# Nanobody replacements against a Culicidae palmitoyl-protein hydrolase

The target is a palmitoyl-protein hydrolase from Culicidae: MRLIEKVFHPTGKTHVGTLIFFHGSGDTGNGLTEWIRFLLGRDMEFPHIRVVIPTAPVQPYAPMGGENSNVWFNRKRIEMDCPEIRTSLASIYDTVNEMLVREMAQGVPADKIIVGGFSMGGALALHTAYHLNRDLAGAFAISSFLNTGSIVYDSLDGVSQDERLPSLMMFHGERDTLVPPEWGQTTFDELAKLGVRGQFVPHRSAMHEIKKDQLLQVIKWANELIPEPKEPSPSPSPSPPPATTKKTAPAKRGKL

The starting nanobody, numbered sequentially like the target, is: QVQLVESGGGLVQPGGSLRLSCAASGFPFSTFFMAWFRQAPGKEREGVSWLNPSGDRTTYVDSVKDRFTISRHNANNTVYLQMNMLKPEDTAIYYCAASFDAVAIRLVNDNNYWGQGTQVTVSS

Predicted structure:
Amino acid sequence: MRLIEKVFHPTGKTHVGTLIFFHGSGDTGNGLTEWIRFLLGRDMEFPHIRVVIPTAPVQPYAPMGGENSNVWFNRKRIEMDCPEIRTSLASIYDTVNEMLVREMAQGVPADKIIVGGFSMGGALALHTAYHLNRDLAGAFAISSFLNTGSIVYDSLDGVSQDERLPSLMMFHGERDTLVPPEWGQTTFDELAKLGVRGQFVPHRSAMHEIKKDQLLQVIKWANELIPEPKEPSPSPSPSPPPATTKKTAPAKRGKL
Amino acid sequence: QVQLVESGGGLVQPGGSLRLSCAASGFPFSTFFMAWFRQAPGKEREGVSWLNPSGDRTTYVDSVKDRFTISRHNANNTVYLQMNMLKPEDTAIYYCAASFDAVAIRLVNDNNYWGQGTQVTVSS
Repeated sequence: MRLIEKVFHPTGKTHVGTLIFFHGSGDTGNGLTEWIRFLLGRDMEFPHIRVVIPTAPVQPYAPMGGENSNVWFNRKRIEMDCPEIRTSLASIYDTVNEMLVREMAQGVPADKIIVGGFSMGGALALHTAYHLNRDLAGAFAISSFLNTGSIVYDSLDGVSQDERLPSLMMFHGERDTLVPPEWGQTTFDELAKLGVRGQFVPHRSAMHEIKKDQLLQVIKWANELIPEPKEPSPSPSPSPPPATTKKTAPAKRGKL
Repeated sequence: QVQLVESGGGLVQPGGSLRLSCAASGFPFSTFFMAWFRQAPGKEREGVSWLNPSGDRTTYVDSVKDRFTISRHNANNTVYLQMNMLKPEDTAIYYCAASFDAVAIRLVNDNNYWGQGTQVTVSS
């Protein structure tokens, strides 16, 4: 299935990497774009990284009493101990895999793709980077958690501690009462036990929300994972044959 | 800074109508879920009506269905509650609420932004 996408092309001449940013439950790609623009005062753009902000399909969402919403996957409740609905996850996995395939078909290798998101979108980013494709450059998640016994943990079980995994940044507001920061911390700690390297960055005053400084850290981190290429040196053209000169100075050793 | 300011409350006879307004500023209004809540004297704050960012999906508590209509004008950063067929039990302070999250807006919680409220009194 192809999702509606808000796309920001690289502002420079090269497409070195791609960053996919998943919105929270009930939002859209346009909504997240407006939120980012409000926080940064500009769109999230890079000279060399394509930014993709897709819109989730509309489907019934049990935490809203079964009402239709733009959500990546369904769940019975917003609780860590609530089991994941594996059939709902399987549906969105196919869609995300197709997105990754399309980006790689443009010449962007998996290790130059970053996925991330807010809330449910951040959870999807964790599923993408640690279940669907562990060759990705990195993942970020803002105000997100994984359920106890998540398929993500099963996928990471038995992976060697020396094996490279996508880099992780997790952010969480300390005042978040919808997704308590303990759930984010527990998620980070469990991923770290399974070999994921990264940082957990609390925000003292944030509630269940994105803050500007979190986005600035994502931008800085994305540039570290996917550096901007140096401009190529001007190629030397073959010199035309030297013009003859009337100089009569004594020849230096060598050619006439 | 996020601000929500309600207006349009007042005294009305049973069967009458009022239109509440909530002017919003300090956030990207078109990206927010919006709601009206109310609190009668001596009671807990309760949800009345909810609206998604685009304004095309609405929900109402059963006691106000077919009498109240929530709407939004994103160009004017304003949400409305049209209240018809008012009853004495509709007497309350009415609050505007906003949230980035579809589930959070359904709850009375600190993560929502709240207005100061406007009094509606339905009395003969």

All structures and binding outcomes here are computed predictions, and none has been measured.

## T31→V

In the binder's CDR1, T31 lies against the target's helical residues G31 and E34. Replacing it with valine is predicted to strengthen binding, and this design becomes the running best.

V31 packs against target E34 and W35, while binder F27 gains contact with W35 and F38. Valine has threonine's branched shape with a methyl in place of the hydroxyl, which probably suits this aromatic patch.

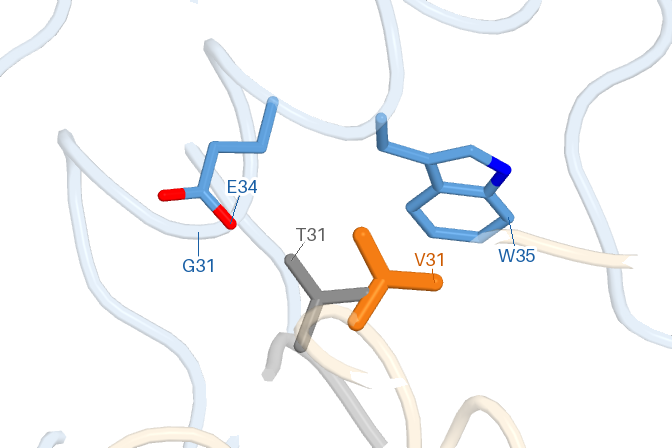
T31→V near target G31, E34 and W35, with the old side chain gray, the new one orange and target residues blue. Throughout, dashed lines are the polar contacts of just the one model drawn; the text follows the consensus of the predictions, so the two can differ.

## F100→Y and Y113→I

Both replacements fall in CDR3, where F100 contacts target W35 and E209, and Y113 rests on target M207. Predicted binding is reduced, so neither is kept.

Y100 retains W35 and trades E209 for target F118, while I113 finds no lasting partner. Binder F27 and R57 also lose their packing. The added hydroxyl, the missing ring at 113, or both could be responsible.

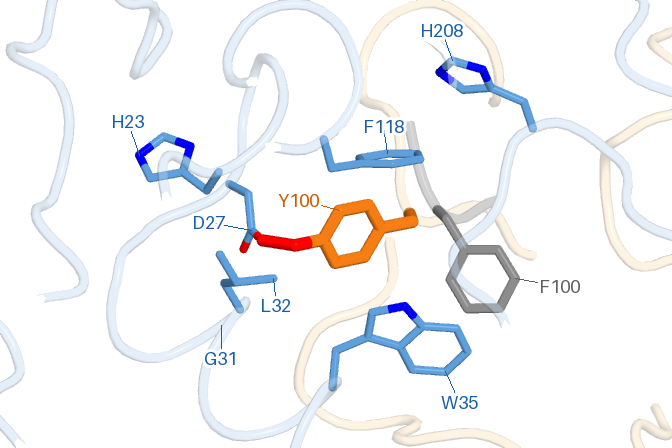
F100→Y with target H23, D27, G31, L32, W35, F118 and H208.

## N109→D

N109 in CDR3 only grazes target T177. With aspartate here, predicted binding is essentially unchanged, and the running best stands.

D109 brushes T177 just as lightly. A side chain this peripheral can apparently take a negative charge with little consequence.

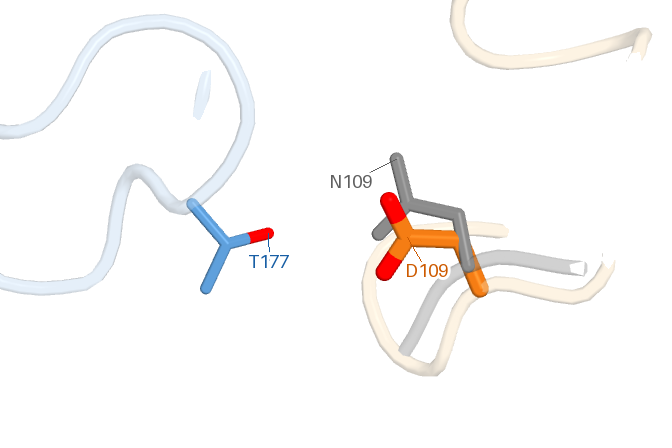
N109→D beside target T177.

## A102→G

The methyl group of A102, in CDR3, sits against target M64. Removing it is predicted to be tolerated but brings no gain, so alanine stays.

G102 makes only faint contact with target S25 and M64. Elsewhere, binder R57 and T59 stop packing on target V58 and E67. These contacts seem to contribute little.

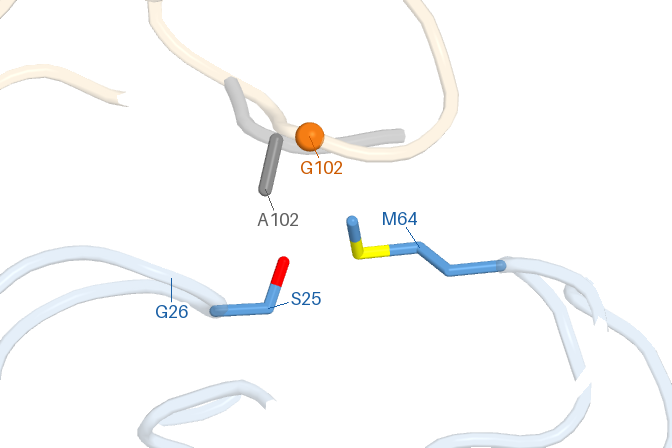
A102→G with target S25, G26 and M64.

## R57→E

R57 in CDR2 leans on V58, in a target strand. Reversing its charge is predicted to weaken binding severely, and the design is discarded.

The model yields no reliable bound arrangement to inspect. Lost V58 packing is an unlikely explanation, since A102→G loses it harmlessly. Repulsion is more plausible, because target E67 lies close to this loop.

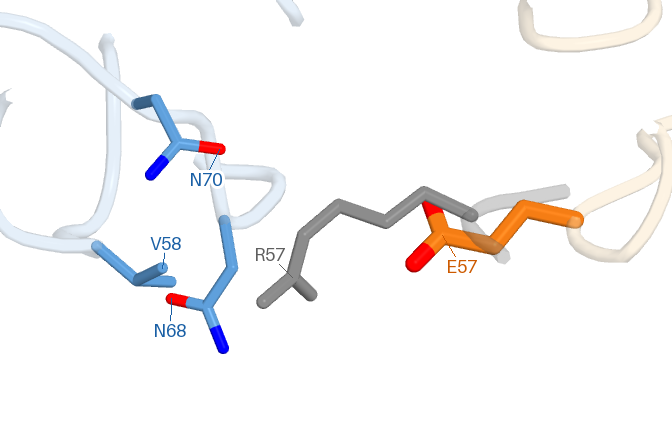
R57→E with target V58, N68 and N70.

## A102→Y

Here the alanine that contacts target M64 gives way to a large aromatic residue. The design performs about as well as the running best in silico and is not adopted.

Y102 packs against target S25, G26, M64 and S69 and hydrogen-bonds to E67 and S69. Other contacts shift too: binder D101 gains a hydrogen bond to target H208, but V103 leaves target Y61 and N111 loosens its hold on target T177. Gains and losses may cancel. With glycine and tyrosine both accepted, position 102 looks permissive.

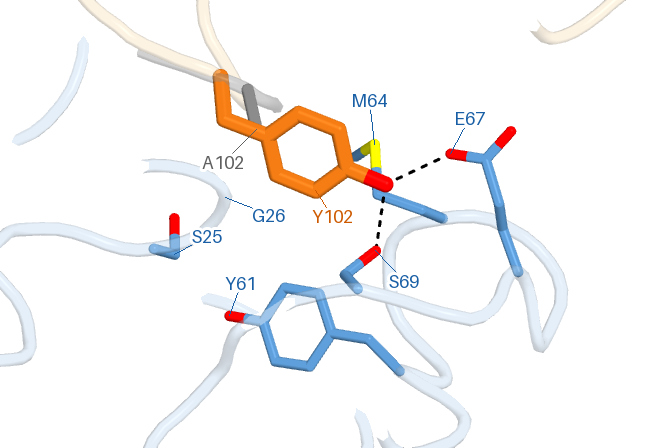
A102→Y with target S25, G26, Y61, M64, E67 and S69.

## R106→N

R106 in CDR3 forms a salt bridge with target E67. Asparagine in its place is expected to reduce affinity sharply, so arginine is retained.

The complex can no longer be modelled with confidence. Asparagine is short and neutral and cannot recreate the ion pair, which suggests that the bridge anchors the loop.

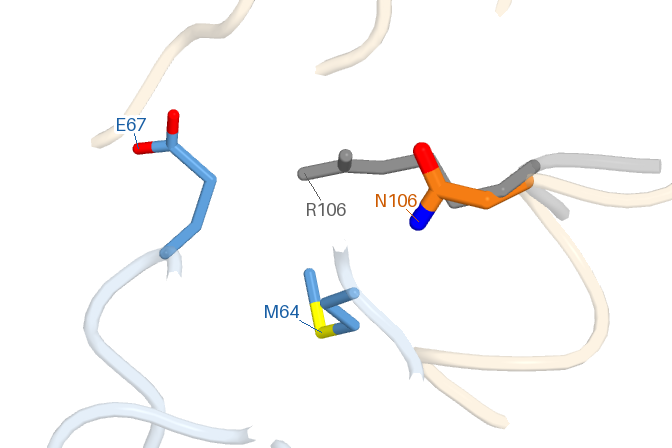
R106→N with target M64 and E67.

## P28→T and F33→Y

In CDR1, P28 contacts target F38, and F33 contacts the target loop at G26 and D27. Together, these replacements are predicted to be highly damaging, and both are dropped.

No trustworthy placement of the binder emerges. Each replacement adds a hydroxyl to a nonpolar contact, which could be costly to bury, but their effects cannot be separated.

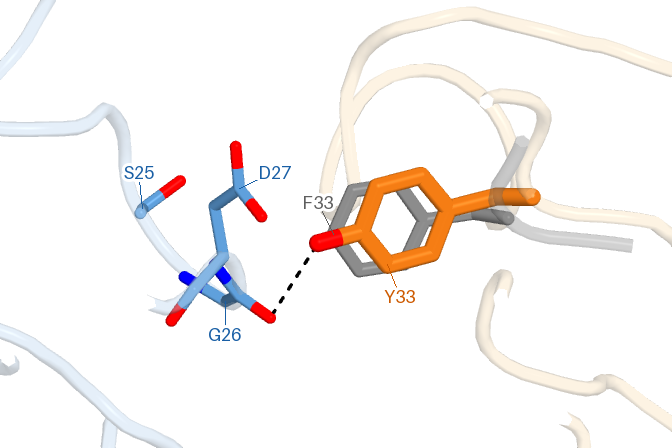
F33→Y with target S25, G26 and D27.

## L107→R

L107 in CDR3 has no consistent contact with the target. Arginine here is expected to enhance affinity greatly, making this design the running best.

R107 packs against target L178, as do binder A104 and D110. D110 also hydrogen-bonds to target T177, while binder N111 gives up hydrogen bonds to that residue and R57 leaves target V58. No salt bridge to the target appears. The likely benefit is a resettling of CDR3 around L178, with arginine's long aliphatic stem supplying packing.

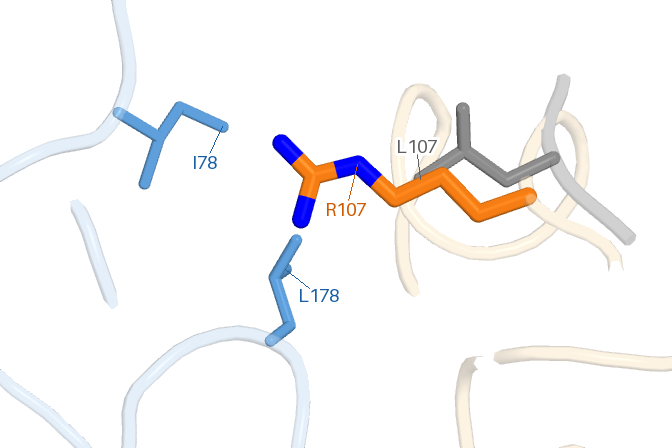
L107→R with target I78 and L178.

## Y113→H

In the running best, Y113 packs on target M207 and hydrogen-bonds to target E209. The histidine design underperforms by a wide margin in silico and is set aside.

The smaller ring scarcely reaches M207 and loses the bond to E209. Binder A104 and R107 also leave target L178, and the hydrogen bond to target T177 passes from D110 back to N111. Tyrosine may therefore support the arrangement of the whole loop.

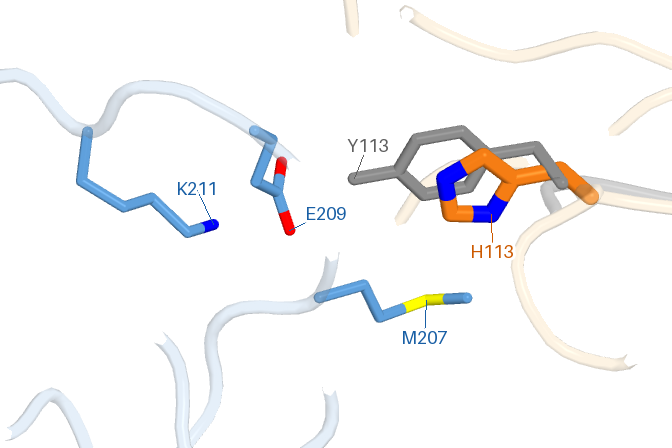
Y113→H with target M207, E209 and K211.

## R107→W

Tryptophan now replaces the arginine that lies against target L178. Predicted binding is greatly reduced, and R107 stays.

W107 makes no stable target contact, and binder D110 loses both T177 and L178. New hydrogen bonds from binder D101 and N111 to target S25 and T177 apparently fail to compensate. Since neither leucine nor tryptophan engages here, arginine's flexible reach or its charge probably matters more than hydrophobic bulk.

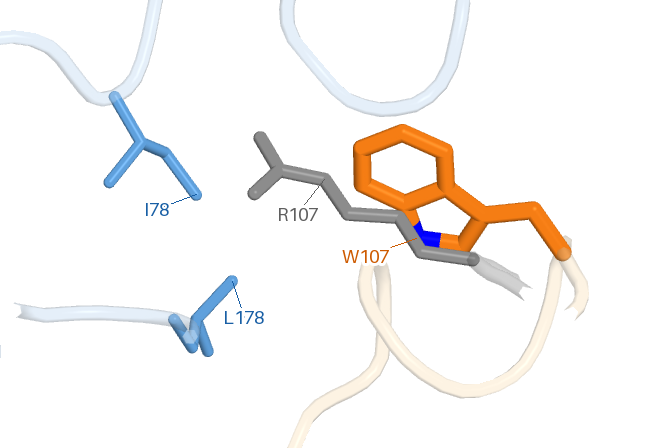
R107→W with target I78 and L178.

## Y113→R

This design puts arginine in place of the tyrosine that touches target M207 and E209. It is predicted to weaken binding substantially and is not carried forward.

R113 forms a salt bridge with E209, and binder N111 gains hydrogen bonds to target T177 and the H208 backbone. However, the M207 packing at 113 disappears, along with the contacts of binder R107 and D110 at target T177 and L178. As with histidine, losing tyrosine seems to unsettle CDR3, and a new ion pair does not repay that cost.

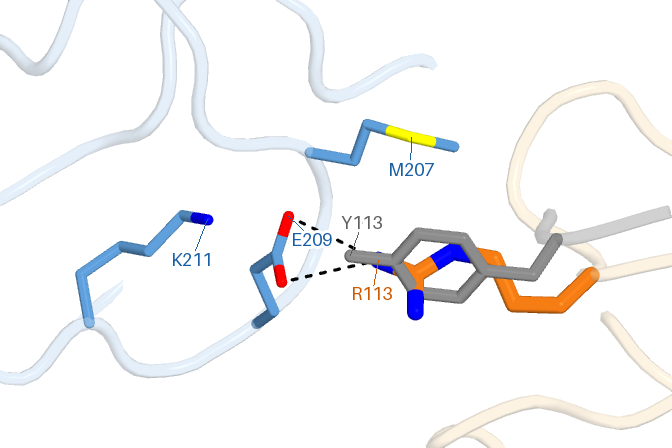
Y113→R with target M207, E209 and K211.

## S30→H

S30 in CDR1 hydrogen-bonds to target E34. Histidine is expected to reduce affinity, so serine remains.

H30 keeps that bond and adds packing on E34, so the local contacts do not explain the decline. Despite some gains elsewhere, binder F27 loses target W35 and R107 loses target L178. The larger residue may nudge the binder out of its preferred position.

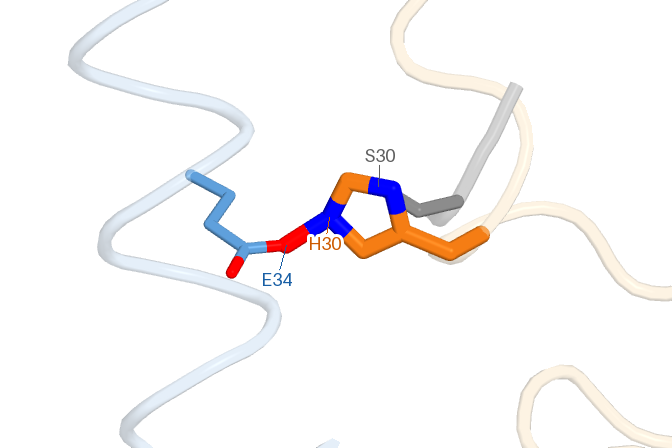
S30→H beside target E34.

## P28→L and N111→P

P28 in CDR1 rests on target F38. N111 in CDR3 hydrogen-bonds to the target's R175 backbone, bonds to T177 through its own backbone, and packs on T177 and M207. The double replacement is predicted to be advantageous and becomes the running best.

L28 contacts both E34 and F38, and binder R106 gains packing on target M64. P111 loses the hydrogen bonds and only skims M207. Leucine may cover the helix better, and proline may stiffen CDR3, but neither is tested alone. The result does show that proline at 28 and the N111 hydrogen bonds can be given up together.

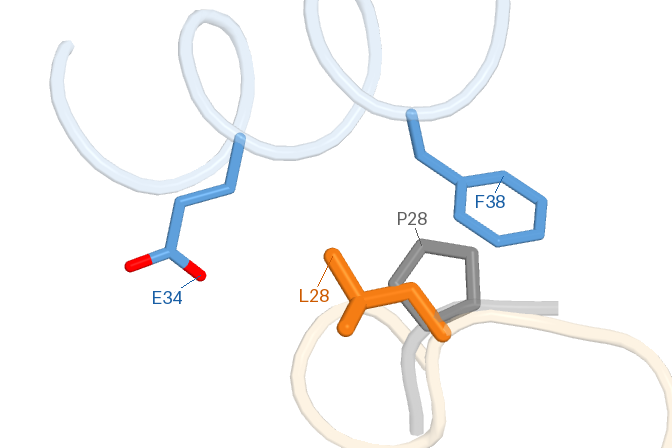
P28→L with target E34 and F38.

## What this target wants from a binder

The best design overall carries P28→L, T31→V, L107→R and N111→P. Its modelled interface is confident, and its predicted binding is far better than that of the starting nanobody.

Its sequence is: QVQLVESGGGLVQPGGSLRLSCAASGFLFSVFFMAWFRQAPGKEREGVSWLNPSGDRTTYVDSVKDRFTISRHNANNTVYLQMNMLKPEDTAIYYCAASFDAVAIRRVNDPNYWGQGTQVTVSS

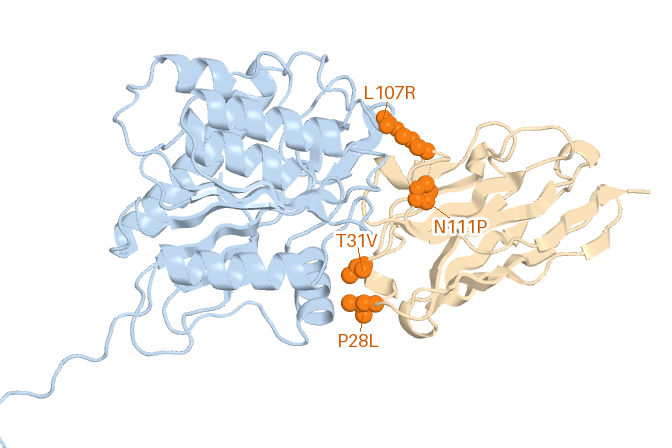
The final complex, with the target pale blue, the binder pale orange and side chains that differ from the start as orange spheres.

Against the target helix bearing E34, W35, F38 and L39, the predictions favor nonpolar side chains at binder positions 27, 28 and 31, with a small serine at 30 bonding to E34. They also favor keeping F33 and F100, although tyrosine at either position is tested only alongside another replacement.

Near target E67, they favor the R106 salt bridge and arginine over glutamate at binder position 57. At target T177 and L178, they favor R107, accompanied by contacts from binder A104 and D110. Tyrosine is preferred at 113 in every comparison, though it has no steady target contact in the final model. Positions 102 and 109 accept the alternatives tried without predicted gain.

The predictions argue against a negative charge at 57, a short neutral residue at 106, tryptophan at 107 and extra bulk at 30. Above all, they favor preserving the packing around target W35 and L178 over adding isolated hydrogen bonds or salt bridges.